Substitutions in a minibinder against a Campylobacter jejuni LPD7 domain-containing protein

Target, the LPD7 domain-containing protein: MYQNIKHDFSNYYFDKEKKEFFNRKLDFKVQDNGDSIALNSKNSQNMSEKVSLMLKMAMAKGWDLDNLNIKGSDKFKAEYYKQIAEIQKNKIKELENDLKAKEQKNNE

Starting binder: SNAAGFSDAEIERILRRYVRLVNAGDEAGLAAMSKEELEAVLERLKERRKKFRKLAAKAENGDNKFVIHKDDVDELIAKVEKLLKEKS

Structure prediction before any mutation:
């Protein structure tokens, strides 16, 4: 399930029994609880990396990013919404490029 | 789980079907679910809400915690409670 994440996050250790990623250098954990993904950290540093890992886990689980429910500090929520917006913007750009390519073919 | 006699695997299948029907807006499919199935869904959702609320409380009390849930469990519970009232 998380094979692509392991390639992208080589500094992480994954505990299969707990379904938990652990970064010993930055000292935080992200656990897959089945229906939820939970960050446990000692500080709010590296928020971009922490949220990115959680969203990649959600995507690897096949979750619908449009229907997620989040809880946490305003700082983490803001980073979450920033990354969701970037993912959706890239998807829209890809769809626009695909449509332009198809319109070019049809106008041949 | 005590009320309907479904196995854990059956409850998970029924819950997945319920969530799929809600997300699709399939009101006829939801109305076709039995009272026993909806009661099993409600009980399982309440258990998941309890676990999620524990995680959420930790996240709200600590600036260093964050939780993502795959569903809006409060909305799913409200919907199934409404469906059960309609079957009473």
């Amino acid at each position: 399930m998380y094979q692509n994440i392991k390639h992208d996050f080589s500094n992480y250790y994954f505990d299969k029994e707990k379904k938990e990623f652990f970064n010993r250098k930055l000292d935080f954990k992200v656990q897959d609880n089945g229906d939820s993904i939970a960050l446990n950290s000692k500080n709010s540093q590296n928020m971009s990396e922490k949220v990115s890992l959680m969203l990649k886990m959600a995507m690897a689980k096949g979750w619908d990013l449009d229907n997620l429910n989040i809880k946490g500090s305003d700082k983490f929520k803001a980073e979450y919404y920033k990354q969701i917006a970037e993912i959706q913007k890239n998807k829209i750009k890809e769809l626009e490029n695909d449509l332009k390519a198809k319109e070019q073919k049809n106008n041949e | 789980s005590n009320a309907a006699g479904f196995s854990d695997a059956e409850i998970e299948r029924i819950l997945r079907r319920y969530v799929r029907l809600v997300n699709a807006g399939d009101e006829a499919g939801l109305a076709a679910m039995s009272k026993e199935e909806l009661e099993a869904v409600l009980e399982r959702l309440k258990e998941r809400r309890k676990k999620f609320r524990k995680l959420a409380a930790k996240a709200e009390n600590g600036d260093n915690k964050f939780v993502i849930h795959k569903d809006d469990v409060d909305e799913l519970i409200a919907k199934v409670e409404k469906l059960l009232k309609e079957k009473s």

All structures and outcomes here were predicted by a model, and none has been tested experimentally.

1. The binder substitution K65->E scored about level with the starting design, which remained the parent sequence. On the binder's strand, lysine had rested against target N40, and glutamate hydrogen-bonded to it instead. Meanwhile, binder N64 lost its backbone hydrogen bond with target S41, and binder V67 lost contact with target A38, so gain and losses may have cancelled.

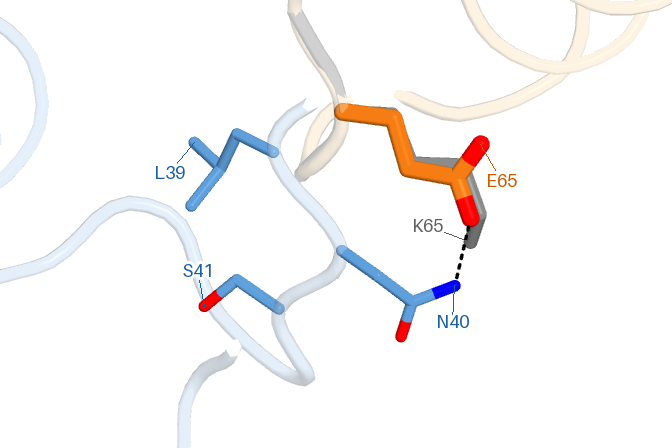
K65->E beside target L39, N40 and S41, with the old side chain gray, the new one orange and target residues blue. Throughout, dashed lines are the polar contacts of just the one model drawn; some don't hold up in repeat predictions, and the text doesn't count them.

2. D71->K underperformed the parent sequence in silico. The aspartate, in a binder loop, had only grazed target N67 and N69, yet the mutant could not be placed reliably on the target. Such marginal contacts do not explain the cost of reversing this charge.

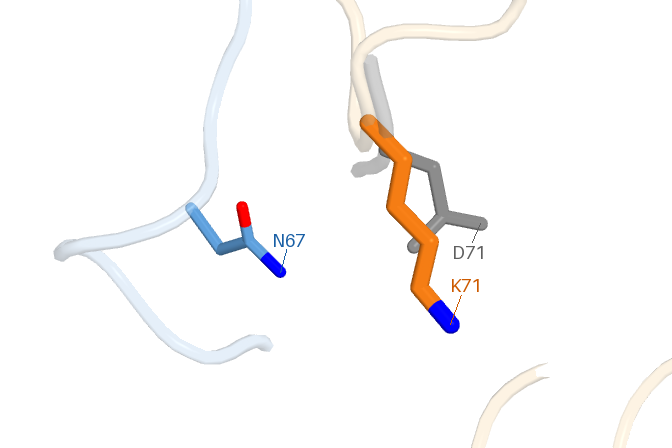
D71->K next to target N67.

3. F52->M + E60->P scored far below the parent sequence. In the binder's third helix, F52 had leaned on target K71, while E60 barely reached it. The mutant had no dependable predicted arrangement. Methionine removes a flat aromatic face and proline tends to disrupt helices, so either could have been responsible.

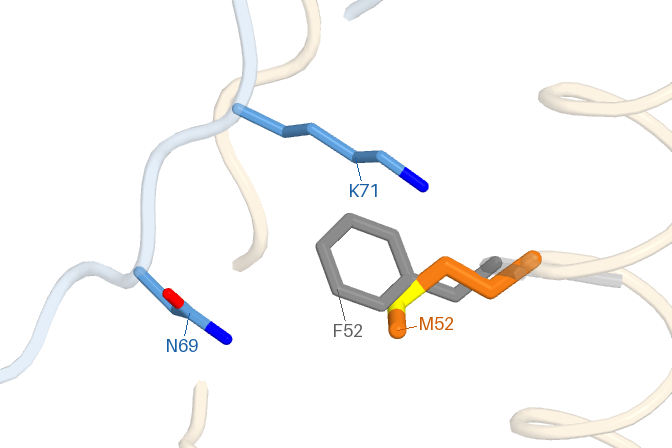
F52->M near target N69 and K71.

4. The mutant H69->N + K70->Y scored below the parent sequence. Binder H69, on the strand, had touched target D35 and S36 and paired its backbone with target N69. Binder K70, in the following loop, had lain against target W63 and formed a salt bridge and backbone hydrogen bond with target D35. The mutant's placement was uncertain, and the effects of the substitutions could not be separated.

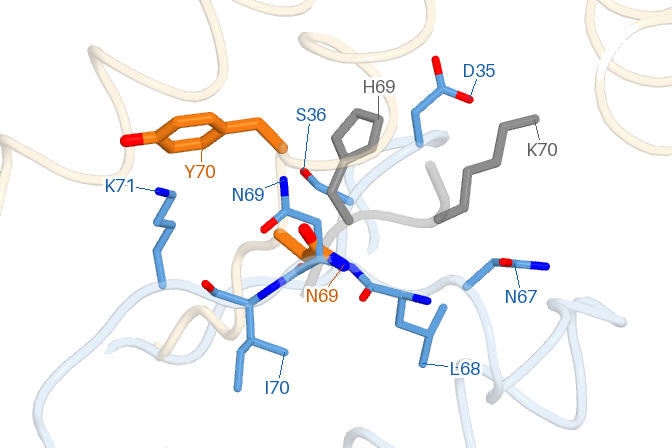
H69->N + K70->Y laid onto the parent's pose, near target D35, S36 and N69.

5. With F66->Q, the binder underperformed in silico. This strand phenylalanine had nestled among target L39, M54, I70, K71, F76, K77 and Y80, its backbone hydrogen-bonded to target L39. No convincing complex emerged with glutamine, whose polar amide probably suited these largely hydrophobic surroundings poorly.

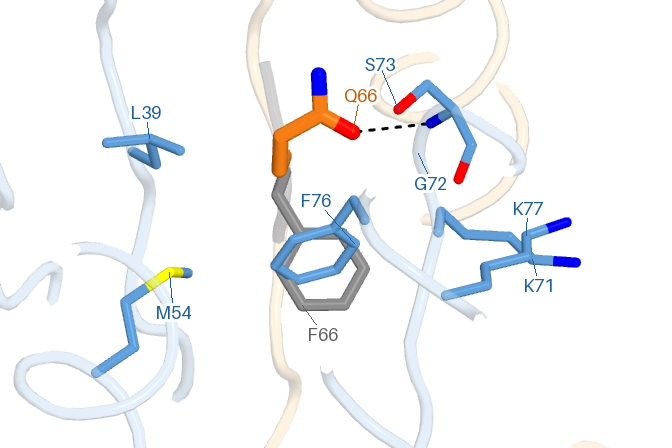
F66->Q among target L39, M54, K71, F76 and K77.

6. I68->W scored below the parent sequence. On the binder's strand, isoleucine had fitted against target M54, L68, I70 and Y80 while its backbone paired with target I37. The mutant's position was unresolved. Tryptophan is also hydrophobic, but may have been too bulky to fit without disturbing the paired strands.

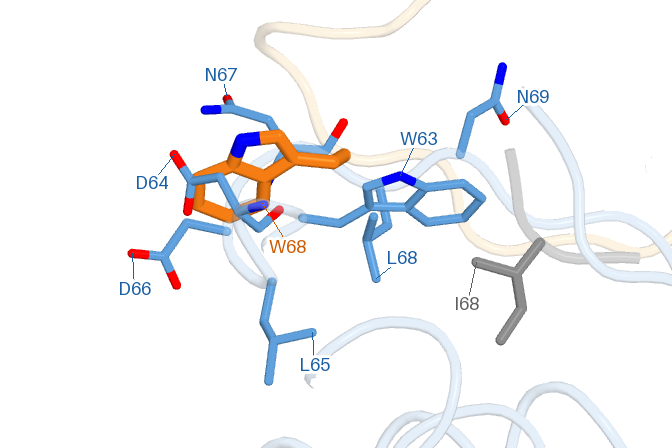
I68->W overlaid on the parent's pose, with target W63, L68 and N69.

7. R48->E outperformed the parent sequence in silico and was carried forward. In the third helix, arginine had formed a salt bridge with target D35. Glutamate still touched that aspartate, bringing like charges together, which would not itself explain a gain. However, binder R44 now bridged to target D35, while binder K70 lost its own salt bridge there. The benefit may have come from this rearrangement of charged partners.

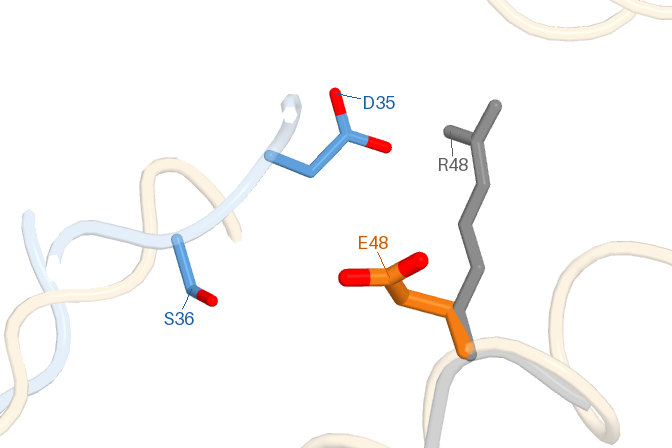
R48->E beside target D35 and S36.

8. D72->P scored below the new parent sequence. The loop aspartate had only brushed target N69, whereas proline settled against target N67 and binder K70 regained its salt bridge with target D35. These added contacts do not account for the decline, though proline may have constrained the loop unfavorably.

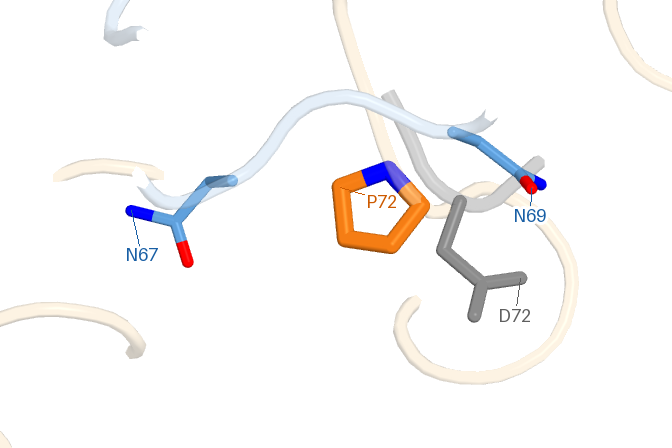
D72->P with target N67 and N69.

9. I68->W, now made alongside binder E48, underperformed by a wide margin in silico. In this parent sequence the isoleucine had reached target W63 as well as M54, L68, I70 and Y80. Tryptophan again left the complex uncertain, strengthening the inference that this site has limited room.

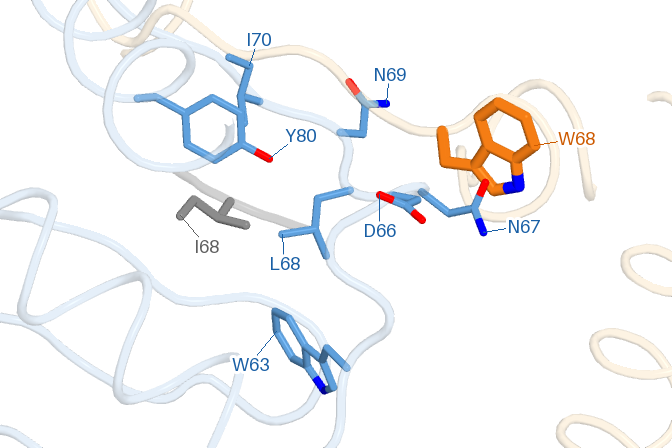
I68->W laid onto the parent's pose, among target W63, L68, I70 and Y80.

10. R44->K + H69->S scored far below the parent sequence. Binder R44 had supplied the salt bridge from the third helix to target D35, and binder H69 had rested on target D35 and S36. No reliable pose was predicted. Lysine keeps the charge but lacks arginine's broad hydrogen-bonding group, and serine is much smaller than histidine, so either might have loosened this patch.

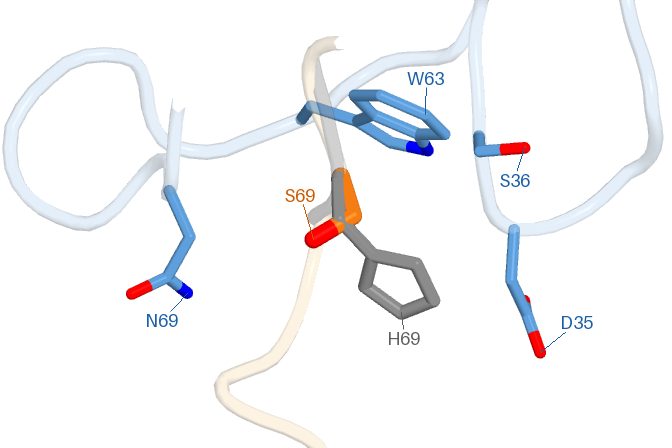
H69->S near target D35, S36, W63 and N69.

11. The single substitution K70->H greatly underperformed in silico. The loop lysine had lain against target D35 and W63, with a backbone hydrogen bond to the former, and the mutant could not be positioned with confidence. Since binder K70 had no salt bridge in this parent sequence, its long, flexible chain may have mattered as well as its charge.

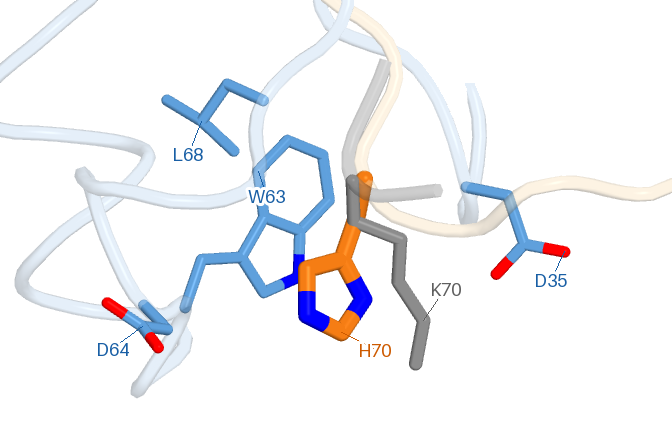
K70->H beside target D35, W63, D64 and L68.

12. F66->G + K70->G scored far below the parent sequence. The pair removed the ring lodged among target L39, M54, F76 and their neighbors, along with the lysine chain lying on target D35 and W63. The predicted complex was too uncertain to interpret. Lost packing or added backbone flexibility at either position could have contributed.

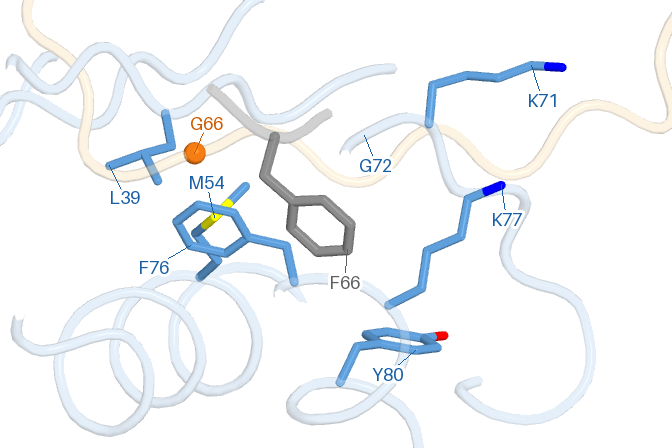
F66->G overlaid on the parent's pose, with target L39, M54, F76 and Y80.

13. F52->W + F66->G scored above the parent sequence, and both substitutions were kept. In the third helix, tryptophan retained phenylalanine's contacts with target N69 and K71 and added target I70. Glycine gave up all the side-chain packing of binder F66 but preserved the backbone hydrogen bond with target L39. Binder V67 gained packing against target A38 and K71, while binder I68 lost target W63. The larger ring and a resettled strand may have outweighed the losses, but neither substitution was tested alone.

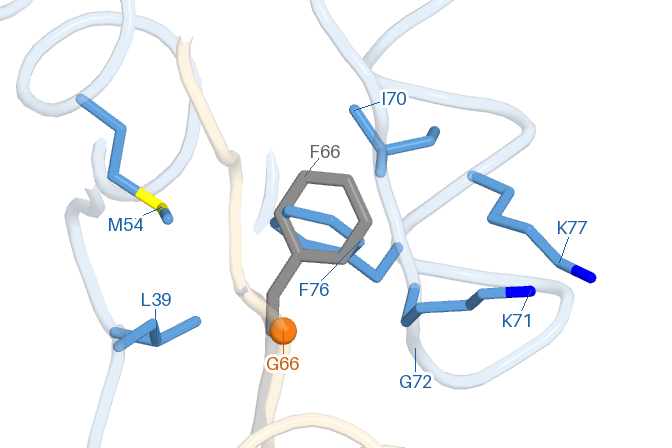
F66->G among target L39, M54, I70 and F76.

14. G66->K + D71->H fell far below the updated parent sequence in silico. Lysine kept the backbone bond and pressed against target L39 and F76, while histidine, like aspartate, hardly met target N67 and N69. The salt bridge to target D35 passed from binder R44 to K70, and binder W52 lost target N69. A charge in hydrophobic surroundings is a plausible cause, although the histidine cannot be excluded.

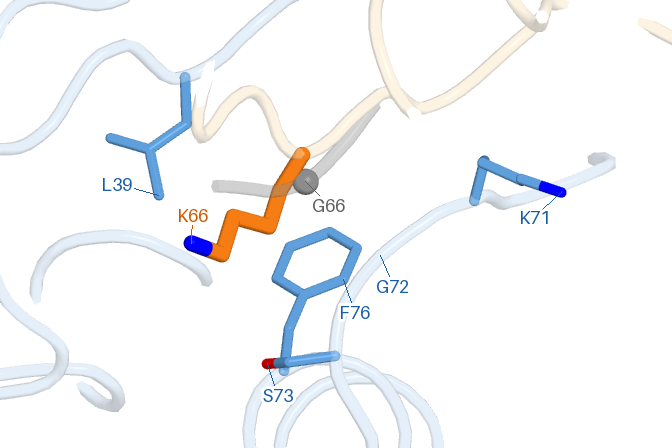
G66->K near target L39, K71 and F76.

15. V67->W scored far below the parent sequence. Like valine, tryptophan contacted target A38 and K71 from the strand and kept the backbone bond to the latter. Binder A59 and I68 gained contacts with target G72 and W63, respectively, but target D35 lost its salt bridge with binder R44 and the hydrogen bond from binder H69 to its backbone. The bulky ring may have shifted how the binder sat.

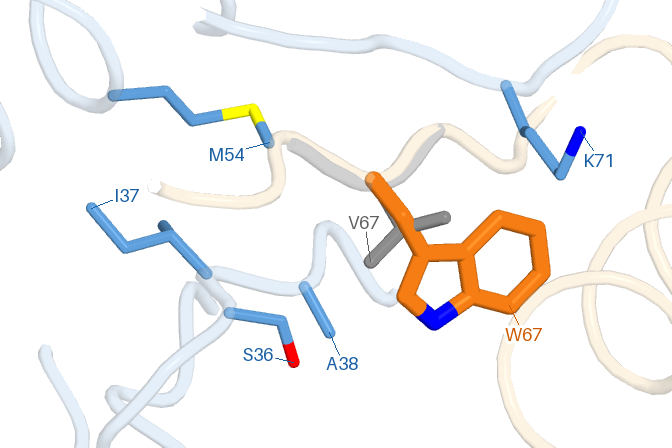
V67->W with target S36, I37, A38 and K71.

16. D71->Y made no appreciable difference in silico and was not retained. Tyrosine remained at the fringe of target N67 and N69, which picked up contacts from binder N23 and D72, respectively. Binder K70 replaced R44 in the salt bridge to target D35, and binder H69 lost its hydrogen bond to that residue's backbone and its contact with target S36. These exchanges apparently balanced out.

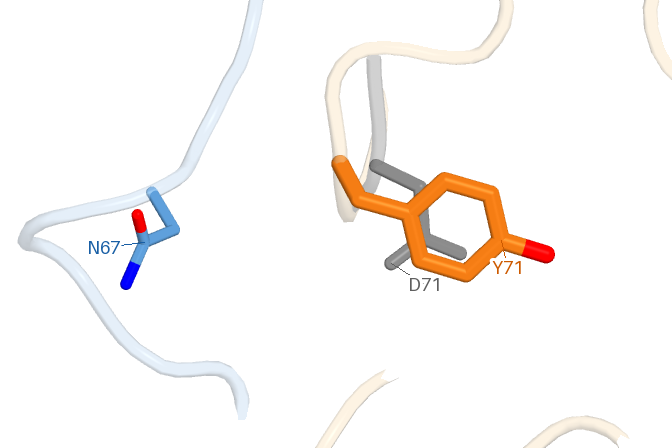
D71->Y next to target N67.

17. The N64->L mutant outperformed the parent sequence in silico and took its place. In the loop before the strand, asparagine had touched target S41, K42 and N43 and hydrogen-bonded to the backbone of target S41. Leucine lay against target N40 instead, while binder K65 gained a backbone hydrogen bond with target L39 and packing against target L39 and S41. The advantage may therefore have come from extended strand pairing.

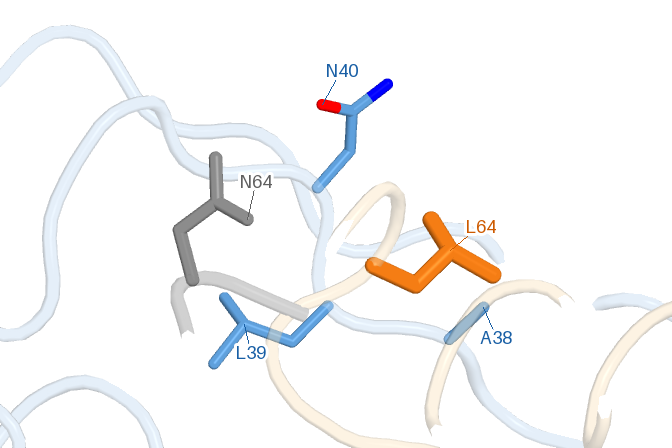
N64->L near target A38, L39 and N40, with the old binder laid onto the new pose.

18. H69->A scored below that parent sequence. Alanine preserved the strand's backbone bond with target N69 but no longer reached target D35 and S36. Binder R44 and E48 also lost their salt bridge and packing, respectively, with target D35, and binder I68 traded target L68 for target I37 and W63. The histidine ring probably helped to seat this end of the strand.

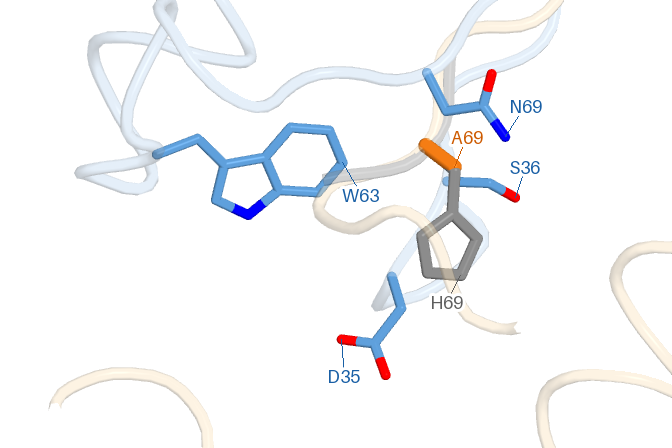
H69->A beside target D35, S36, W63 and N69.

The best design overall was mutant 17, carrying R48->E + F52->W + N64->L + F66->G. It scored far above the starting binder, and its interface was predicted with confidence.

Final binder: SNAAGFSDAEIERILRRYVRLVNAGDEAGLAAMSKEELEAVLERLKEERKKWRKLAAKAENGDLKGVIHKDDVDELIAKVEKLLKEKS

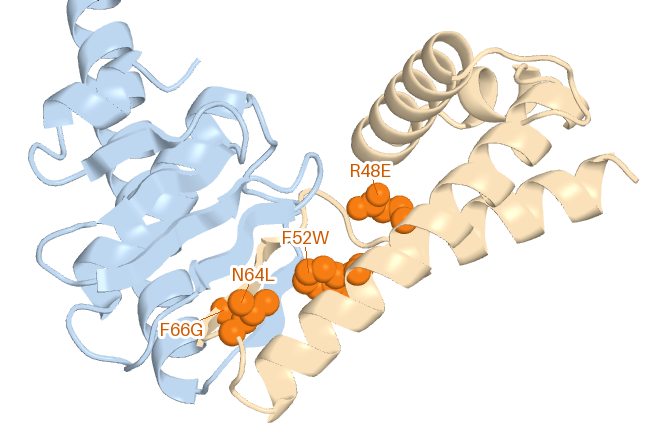
The whole final complex, with the target pale blue, the binder pale orange and side chains that differ from the start as orange spheres.

Against this target, the predictions favor a binder whose residues 65 to 70 pair through their backbone with target D35, I37, L39, N69 and K71. Along that stretch, they favor compact hydrophobic side chains at binder V67 and I68, histidine at binder 69 against target D35 and S36, and lysine at binder 70 reaching target W63. Just before it, leucine is preferred to asparagine at binder 64.

In the binder's third helix, the predictions favor glutamate over arginine at 48, with binder R44 available to pair with target D35. They also favor tryptophan at binder 52, over target N69, I70 and K71, combined with glycine at binder 66. That glycine is supported only as part of this combination.

The changes to avoid in the binder, by these predictions, are tryptophan at 67 or 68, glutamine and possibly lysine at 66, alanine at 69, histidine at 70, lysine at 71 and proline at 72.